A binder for this site on a putative kinase from Actinomycetes has to cover exposed aromatic and aliphatic side chains while accommodating the polar and charged groups around them. Burying the first kind is generally favorable, whereas burying the second costs water contacts that the binder must replace.

The target sequence: MTRLLITRGLPASGKTTFARTLQPHVVRVNRDDLRRMLHGRRLYTDRAEAEVSLAQRAAVDALLGRGVSVIVDDTNLRDDAVRRWAATAARHGAGFEVHDFTDVPLEECIRRDAGRDEDDRVGADGIRRMHALYLAGPADGPGV

The starting binder, a nanobody (VHH): EVQLVESGGGLVQAGGSLRLSCVASGIIVSEAALAWYRQPPGNERDWVATIYRKSIAYADSVKGRFTVSRDNAKNTLYLQMNSLEPEDTATYYCWDDDNDIWGQGTLVTVSS

Computed backbone of the complex, before any changes:
Amino acid sequence: MTRLLITRGLPASGKTTFARTLQPHVVRVNRDDLRRMLHGRRLYTDRAEAEVSLAQRAAVDALLGRGVSVIVDDTNLRDDAVRRWAATAARHGAGFEVHDFTDVPLEECIRRDAGRDEDDRVGADGIRRMHALYLAGPADGPGV
Amino acid sequence: EVQLVESGGGLVQAGGSLRLSCVASGIIVSEAALAWYRQPPGNERDWVATIYRKSIAYADSVKGRFTVSRDNAKNTLYLQMNSLEPEDTATYYCWDDDNDIWGQGTLVTVSS
């Protein structure tokens, strides 16, 4: 049975480590790799991100349509991302799995990110922003 | 020095069950990305299952019949194999992704 898997989590939470162990049996699609492939480096302009999203959707749809199982190895932290991928899986009659890494502590993600190669690094400020937007609970609200 | 040692293989009739063990040293099983692979006679190694943190994924051919688990106190990875079929006959290996280390393998033979 063809499956669509997605990861969820902060940068450097272990998503890619998991996804690599499934290759080549589950094909990996990753936005950072697409950014580098399509534009030569990670551009974050609106136009560049739209082109990355177009390529990503096209690749996932084509692979699932041919009976190839896929893992979307991205942060997928927005609620609409999970729903949209679930709908994609449903259109192809594929199984759908969410592999969640959001329980990896924020400071661990920041520490691991800092140890990555410069081309792969996101940076502490970016990771803290993602955590505040998507993962912070009432206990993490504004303090002092 | 990472070492992985598989055990629990043997001869079993179709429909039977076996539990394989992979005892690890030099890594912490609860933190590692670990996988089971199998090599049928005369064929290449095929992925069976992966476990990393709370995430477990299975190959389609074994999903619903095989279960991966860990015993962190014993630093051991398990593969519970139920409803075995002759096509499951293979040497089973555990693999540590981070260090690219394989165990020696344990032979499972499923007779009809």

Residues are numbered sequentially along each chain, without an antibody numbering scheme. Nothing here comes from experiment: all structures and effects on binding are computational predictions.

In the starting model, the binder's CDR2 lies across a target helix bearing Thr17, Phe18, Thr21 and Leu22, and extends to the target's His99, Phe101, Asp103 and Val104. CDR3 meets the same helix at Thr21. Each variant is built on the working design, the best so far, and compared with it.

Predicted binding drops with D97I. The binder's Asp97, in CDR3, rests against the target's Thr21, and the isoleucine variant cannot be placed reliably on the target. Trading a charge for a branched hydrocarbon is apparently not enough here, and Asp97 stays.

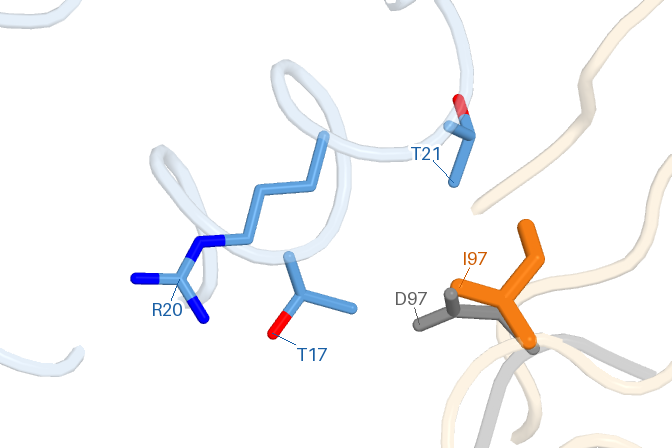
D97I beside the target's Thr17, Arg20 and Thr21, with the old side chain gray, the new one orange and target residues blue. Each close-up shows one of several predicted models, with close polar atoms joined by dashes; some don't hold up in repeat predictions, and the text doesn't count them.

R53Y seems not to matter for predicted binding. Arg53 in CDR2 lies against the target's Phe101 and Val104, whereas tyrosine gives up those contacts and hydrogen-bonds to the target's Arg112. The exchange looks roughly even, and arginine is kept.

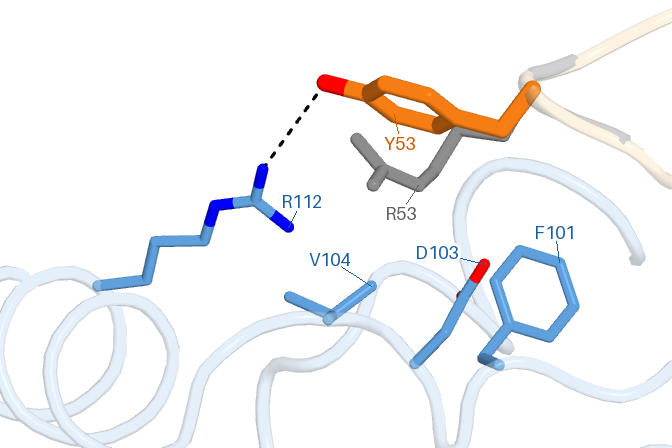
R53Y with the target's Phe101, Asp103, Val104 and Arg112.

With A57S in place, modelled binding falls sharply. The methyl group of the binder's Ala57 sits against the target's Phe18 and Leu22, and with serine no dependable arrangement of the complex emerges. A hydroxyl probably sheds water in this nonpolar spot without finding a partner. Alanine stays.

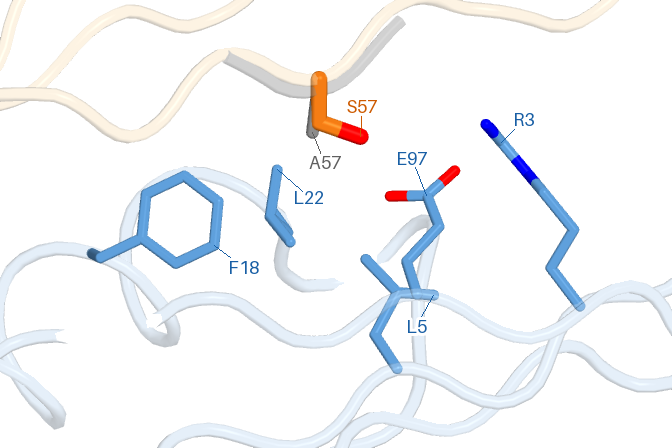
A57S among the target's Arg3, Leu5, Phe18, Leu22 and Glu97.

Computed affinity decreases following K54N. Lys54 in CDR2 touches the target's Asp103 and forms a salt bridge with it, while the variant's position on the target is uncertain. Shorter and neutral, asparagine cannot supply that charge pairing, which likely explains the loss. Lysine is retained.

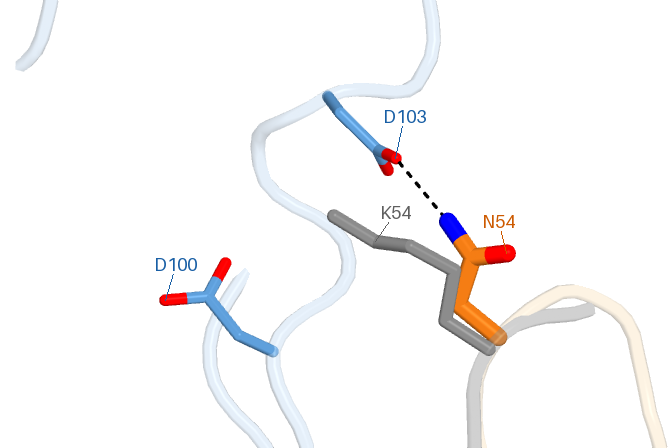
K54N near the target's Asp100 and Asp103.

Given N99S, predicted binding rises. Neither asparagine nor serine at this CDR3 position keeps a steady contact with the target, and elsewhere the binder's Asp60 loses its hydrogen bond to the backbone of the target's Met1. The contacts do not explain the gain. N99S enters the working design.

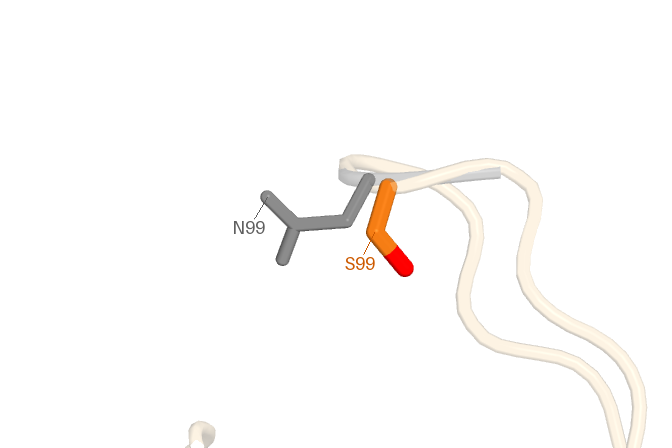
N99S, with no target residue close enough to be drawn.

R53Y, repeated on this new background, again appears to leave computed binding unchanged. Here the binder's Arg53 touches the target's Phe101 and Val104 but also sits near the like charge of Arg112. Tyrosine replaces these interactions with a hydrogen bond to Arg112, and the binder's Ser55 gains contact with Phe101. Relieved repulsion may be offset by the packing lost at position 53, and Arg53 remains.

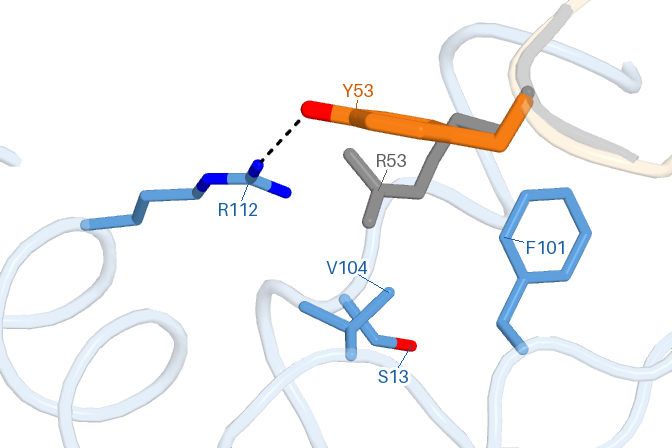
R53Y with the target's Ser13, Phe101, Val104 and Arg112.

With Y52N in place, predicted binding falls steeply. The ring of Tyr52 in CDR2 fits against the target's Gly14, Thr17, Phe18 and Phe101, linking the helix to a neighboring loop. The asparagine variant finds no convincing fit, plausibly because a small amide cannot cover this broad, partly aromatic surface. Tyrosine stays.

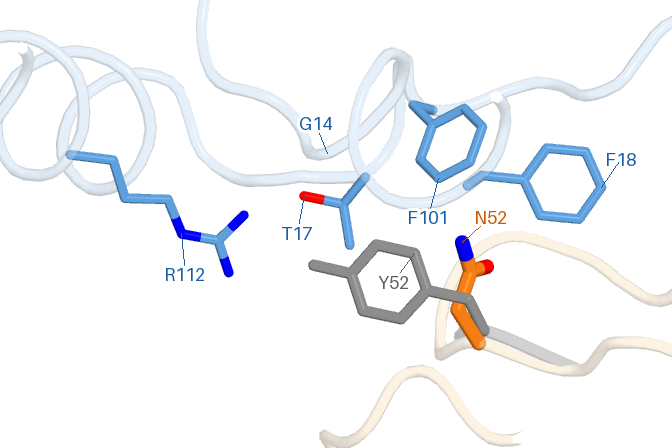
Y52N, laid onto the earlier design's pose, with the target's Gly14, Thr17, Phe18, Phe101 and Arg112.

Modelled affinity decreases greatly following T50P. The binder's Thr50 nestles against the target's Phe18, Thr21 and Leu22 and hydrogen-bonds to Thr21. With proline, the complex is no longer modelled with confidence. Proline lacks the hydroxyl and may also distort the backbone at the start of CDR2, so the cause is ambiguous. Threonine is kept.

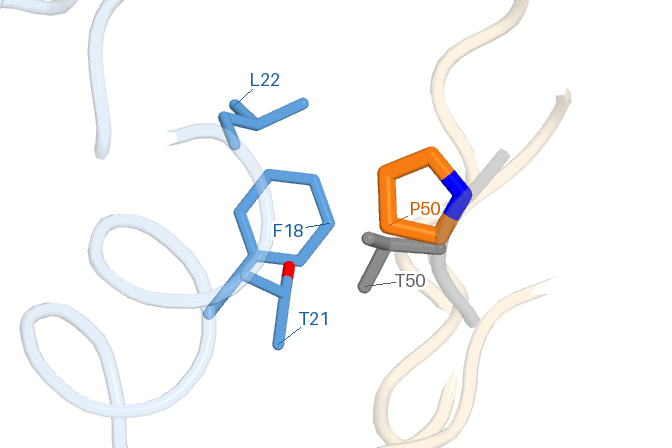
T50P facing the target's Phe18, Thr21 and Leu22.

Given T50D, predicted binding also drops a long way, and no reliable placement is found. Aspartate is polar, but it can normally only accept hydrogen bonds, and it would bring a charge against the target's Phe18 and Leu22. It is probably a poor stand-in for a neutral hydroxyl, and it is discarded.

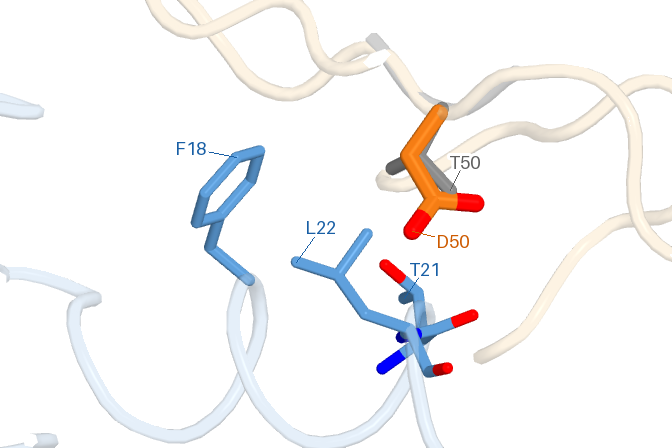
T50D, laid onto the earlier design's pose, with the target's Phe18, Thr21 and Leu22.

A57S, now combined with Ser99, seems to hurt modelled binding again, plainly though less severely than before. Alanine's contacts with the target's Phe18 and Leu22 once more give way to an uncertain complex. A loss on both backgrounds supports a preference for a nonpolar group here, and Ala57 stays.

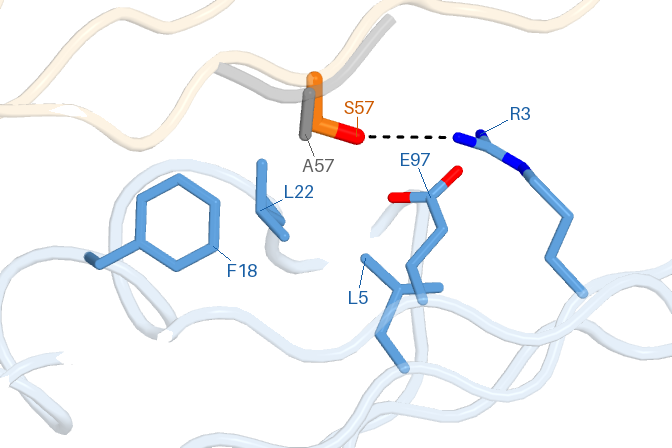
A57S with the target's Arg3, Leu5, Phe18, Leu22 and Glu97.

With T50V in place, computed binding falls heavily, and the binder has no well-defined position. Valine has nearly the shape of threonine, with a methyl replacing the hydroxyl, so it should suit the target's Phe18 and Leu22 but cannot hydrogen-bond to Thr21. Proline, aspartate and valine all lack that hydroxyl, which suggests it is central to this position. Thr50 is retained.

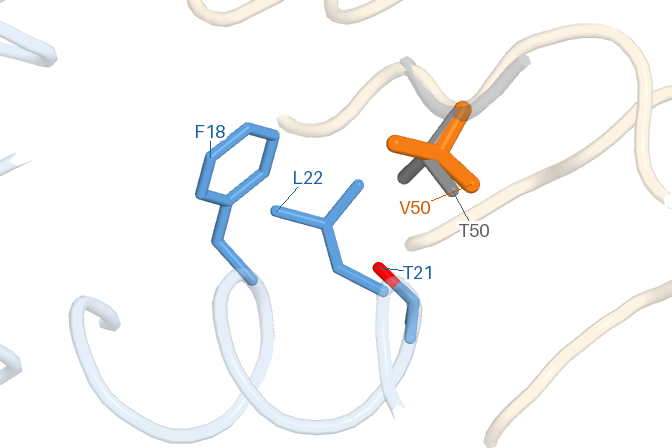
T50V against the target's Phe18, Thr21 and Leu22.

Predicted affinity decreases sharply following S55P. Ser55 in CDR2 touches the target's Phe18 and His99 and hydrogen-bonds to His99, whereas the proline variant yields no trustworthy complex. Proline removes both the hydroxyl and the backbone NH and constrains the loop, any of which could be responsible. Serine stays.

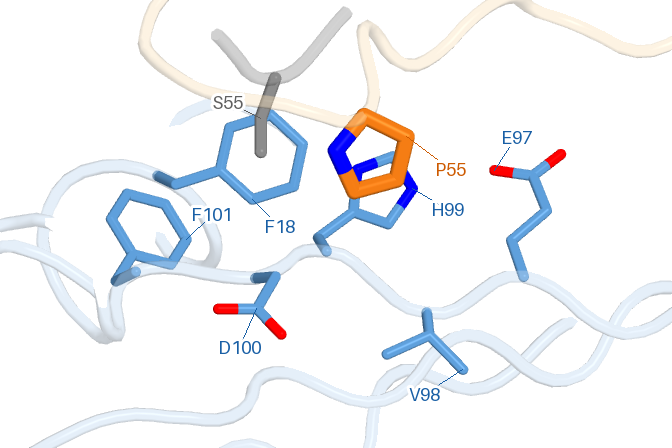
S55P, laid onto the earlier design's pose, with the target's Phe18, Glu97, Val98, His99, Asp100 and Phe101.

Given D97Y, predicted binding rises greatly. Where the binder's Asp97 meets only the target's Thr21, tyrosine spreads along the helix over Thr17, Arg20 and Thr21. Elsewhere, the binder's Arg53 gains a salt bridge to the target's Glu108, and its Asp60 regains contact with Met1, including the backbone hydrogen bond. Since isoleucine did poorly here, the benefit probably comes from the reach and flat face of the ring more than from removing the charge. D97Y is carried forward.

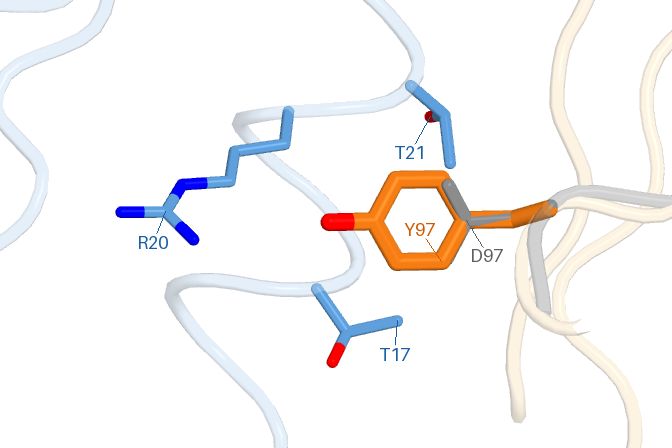
D97Y beside the target's Thr17, Arg20 and Thr21.

Y58E seems to make no difference to computed binding. The binder's residue 58 hydrogen-bonds to the target's Arg3 through the backbone, so glutamate serves as well as tyrosine. The binder's Asp60 again loses its hold on the target's Met1, without evident cost. Tyr58 is kept.

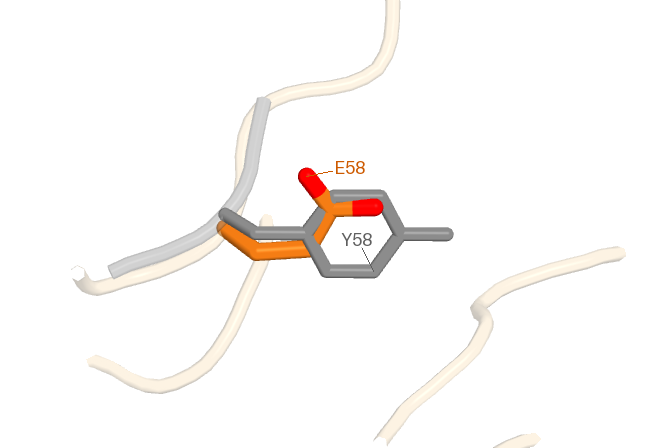
Y58E, with no target residue near enough to be drawn.

With D98N in place, modelled binding rises. Neither side chain at this CDR3 position touches the target consistently, so the contacts offer no explanation. Removing a negative charge might alter the loop's shape or the overall electrostatics, but that is conjecture. D98N joins the working design.

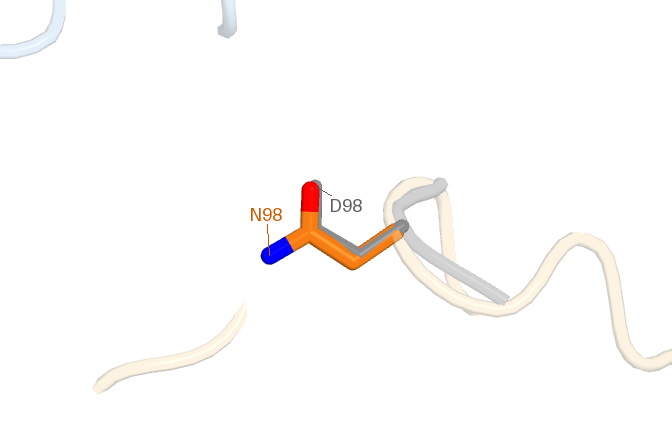
D98N, with no target residue close enough to be shown.

The best design overall carries D97Y+D98N+N99S, all in CDR3. It is predicted to bind far better than the starting nanobody, and its interface is modelled with confidence.

Its sequence: EVQLVESGGGLVQAGGSLRLSCVASGIIVSEAALAWYRQPPGNERDWVATIYRKSIAYADSVKGRFTVSRDNAKNTLYLQMNSLEPEDTATYYCWDYNSDIWGQGTLVTVSS

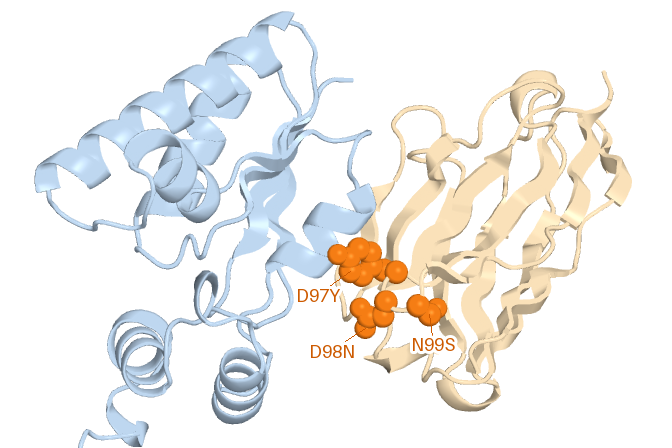
The whole final complex, with the target pale blue, the binder pale orange and the side chains that differ from the start as orange spheres.

For this target, the predictions favor a binder that covers the helix from Thr17 to Leu22 and satisfies the polar groups around it. In CDR2, that means a small hydroxyl-bearing side chain at 50 for the target's Thr21, an aromatic ring at 52 against Phe18 and Phe101, a positive charge at 54 for Asp103, serine at 55 for His99, and a small nonpolar group at 57 against Phe18 and Leu22. In CDR3, they favor tyrosine at 97 along the target's Thr17, Arg20 and Thr21, with asparagine at 98 and serine at 99 helping for reasons the contacts leave open. The binder's Trp47 and Trp95 also touch the helix but are untested, while 53 tolerates tyrosine and 58 glutamate.

The predictions argue against proline at 50 or 55, aspartate or even the similarly shaped valine at 50, a small amide at 52, a neutral amide at 54, a hydroxyl at 57 and isoleucine at 97.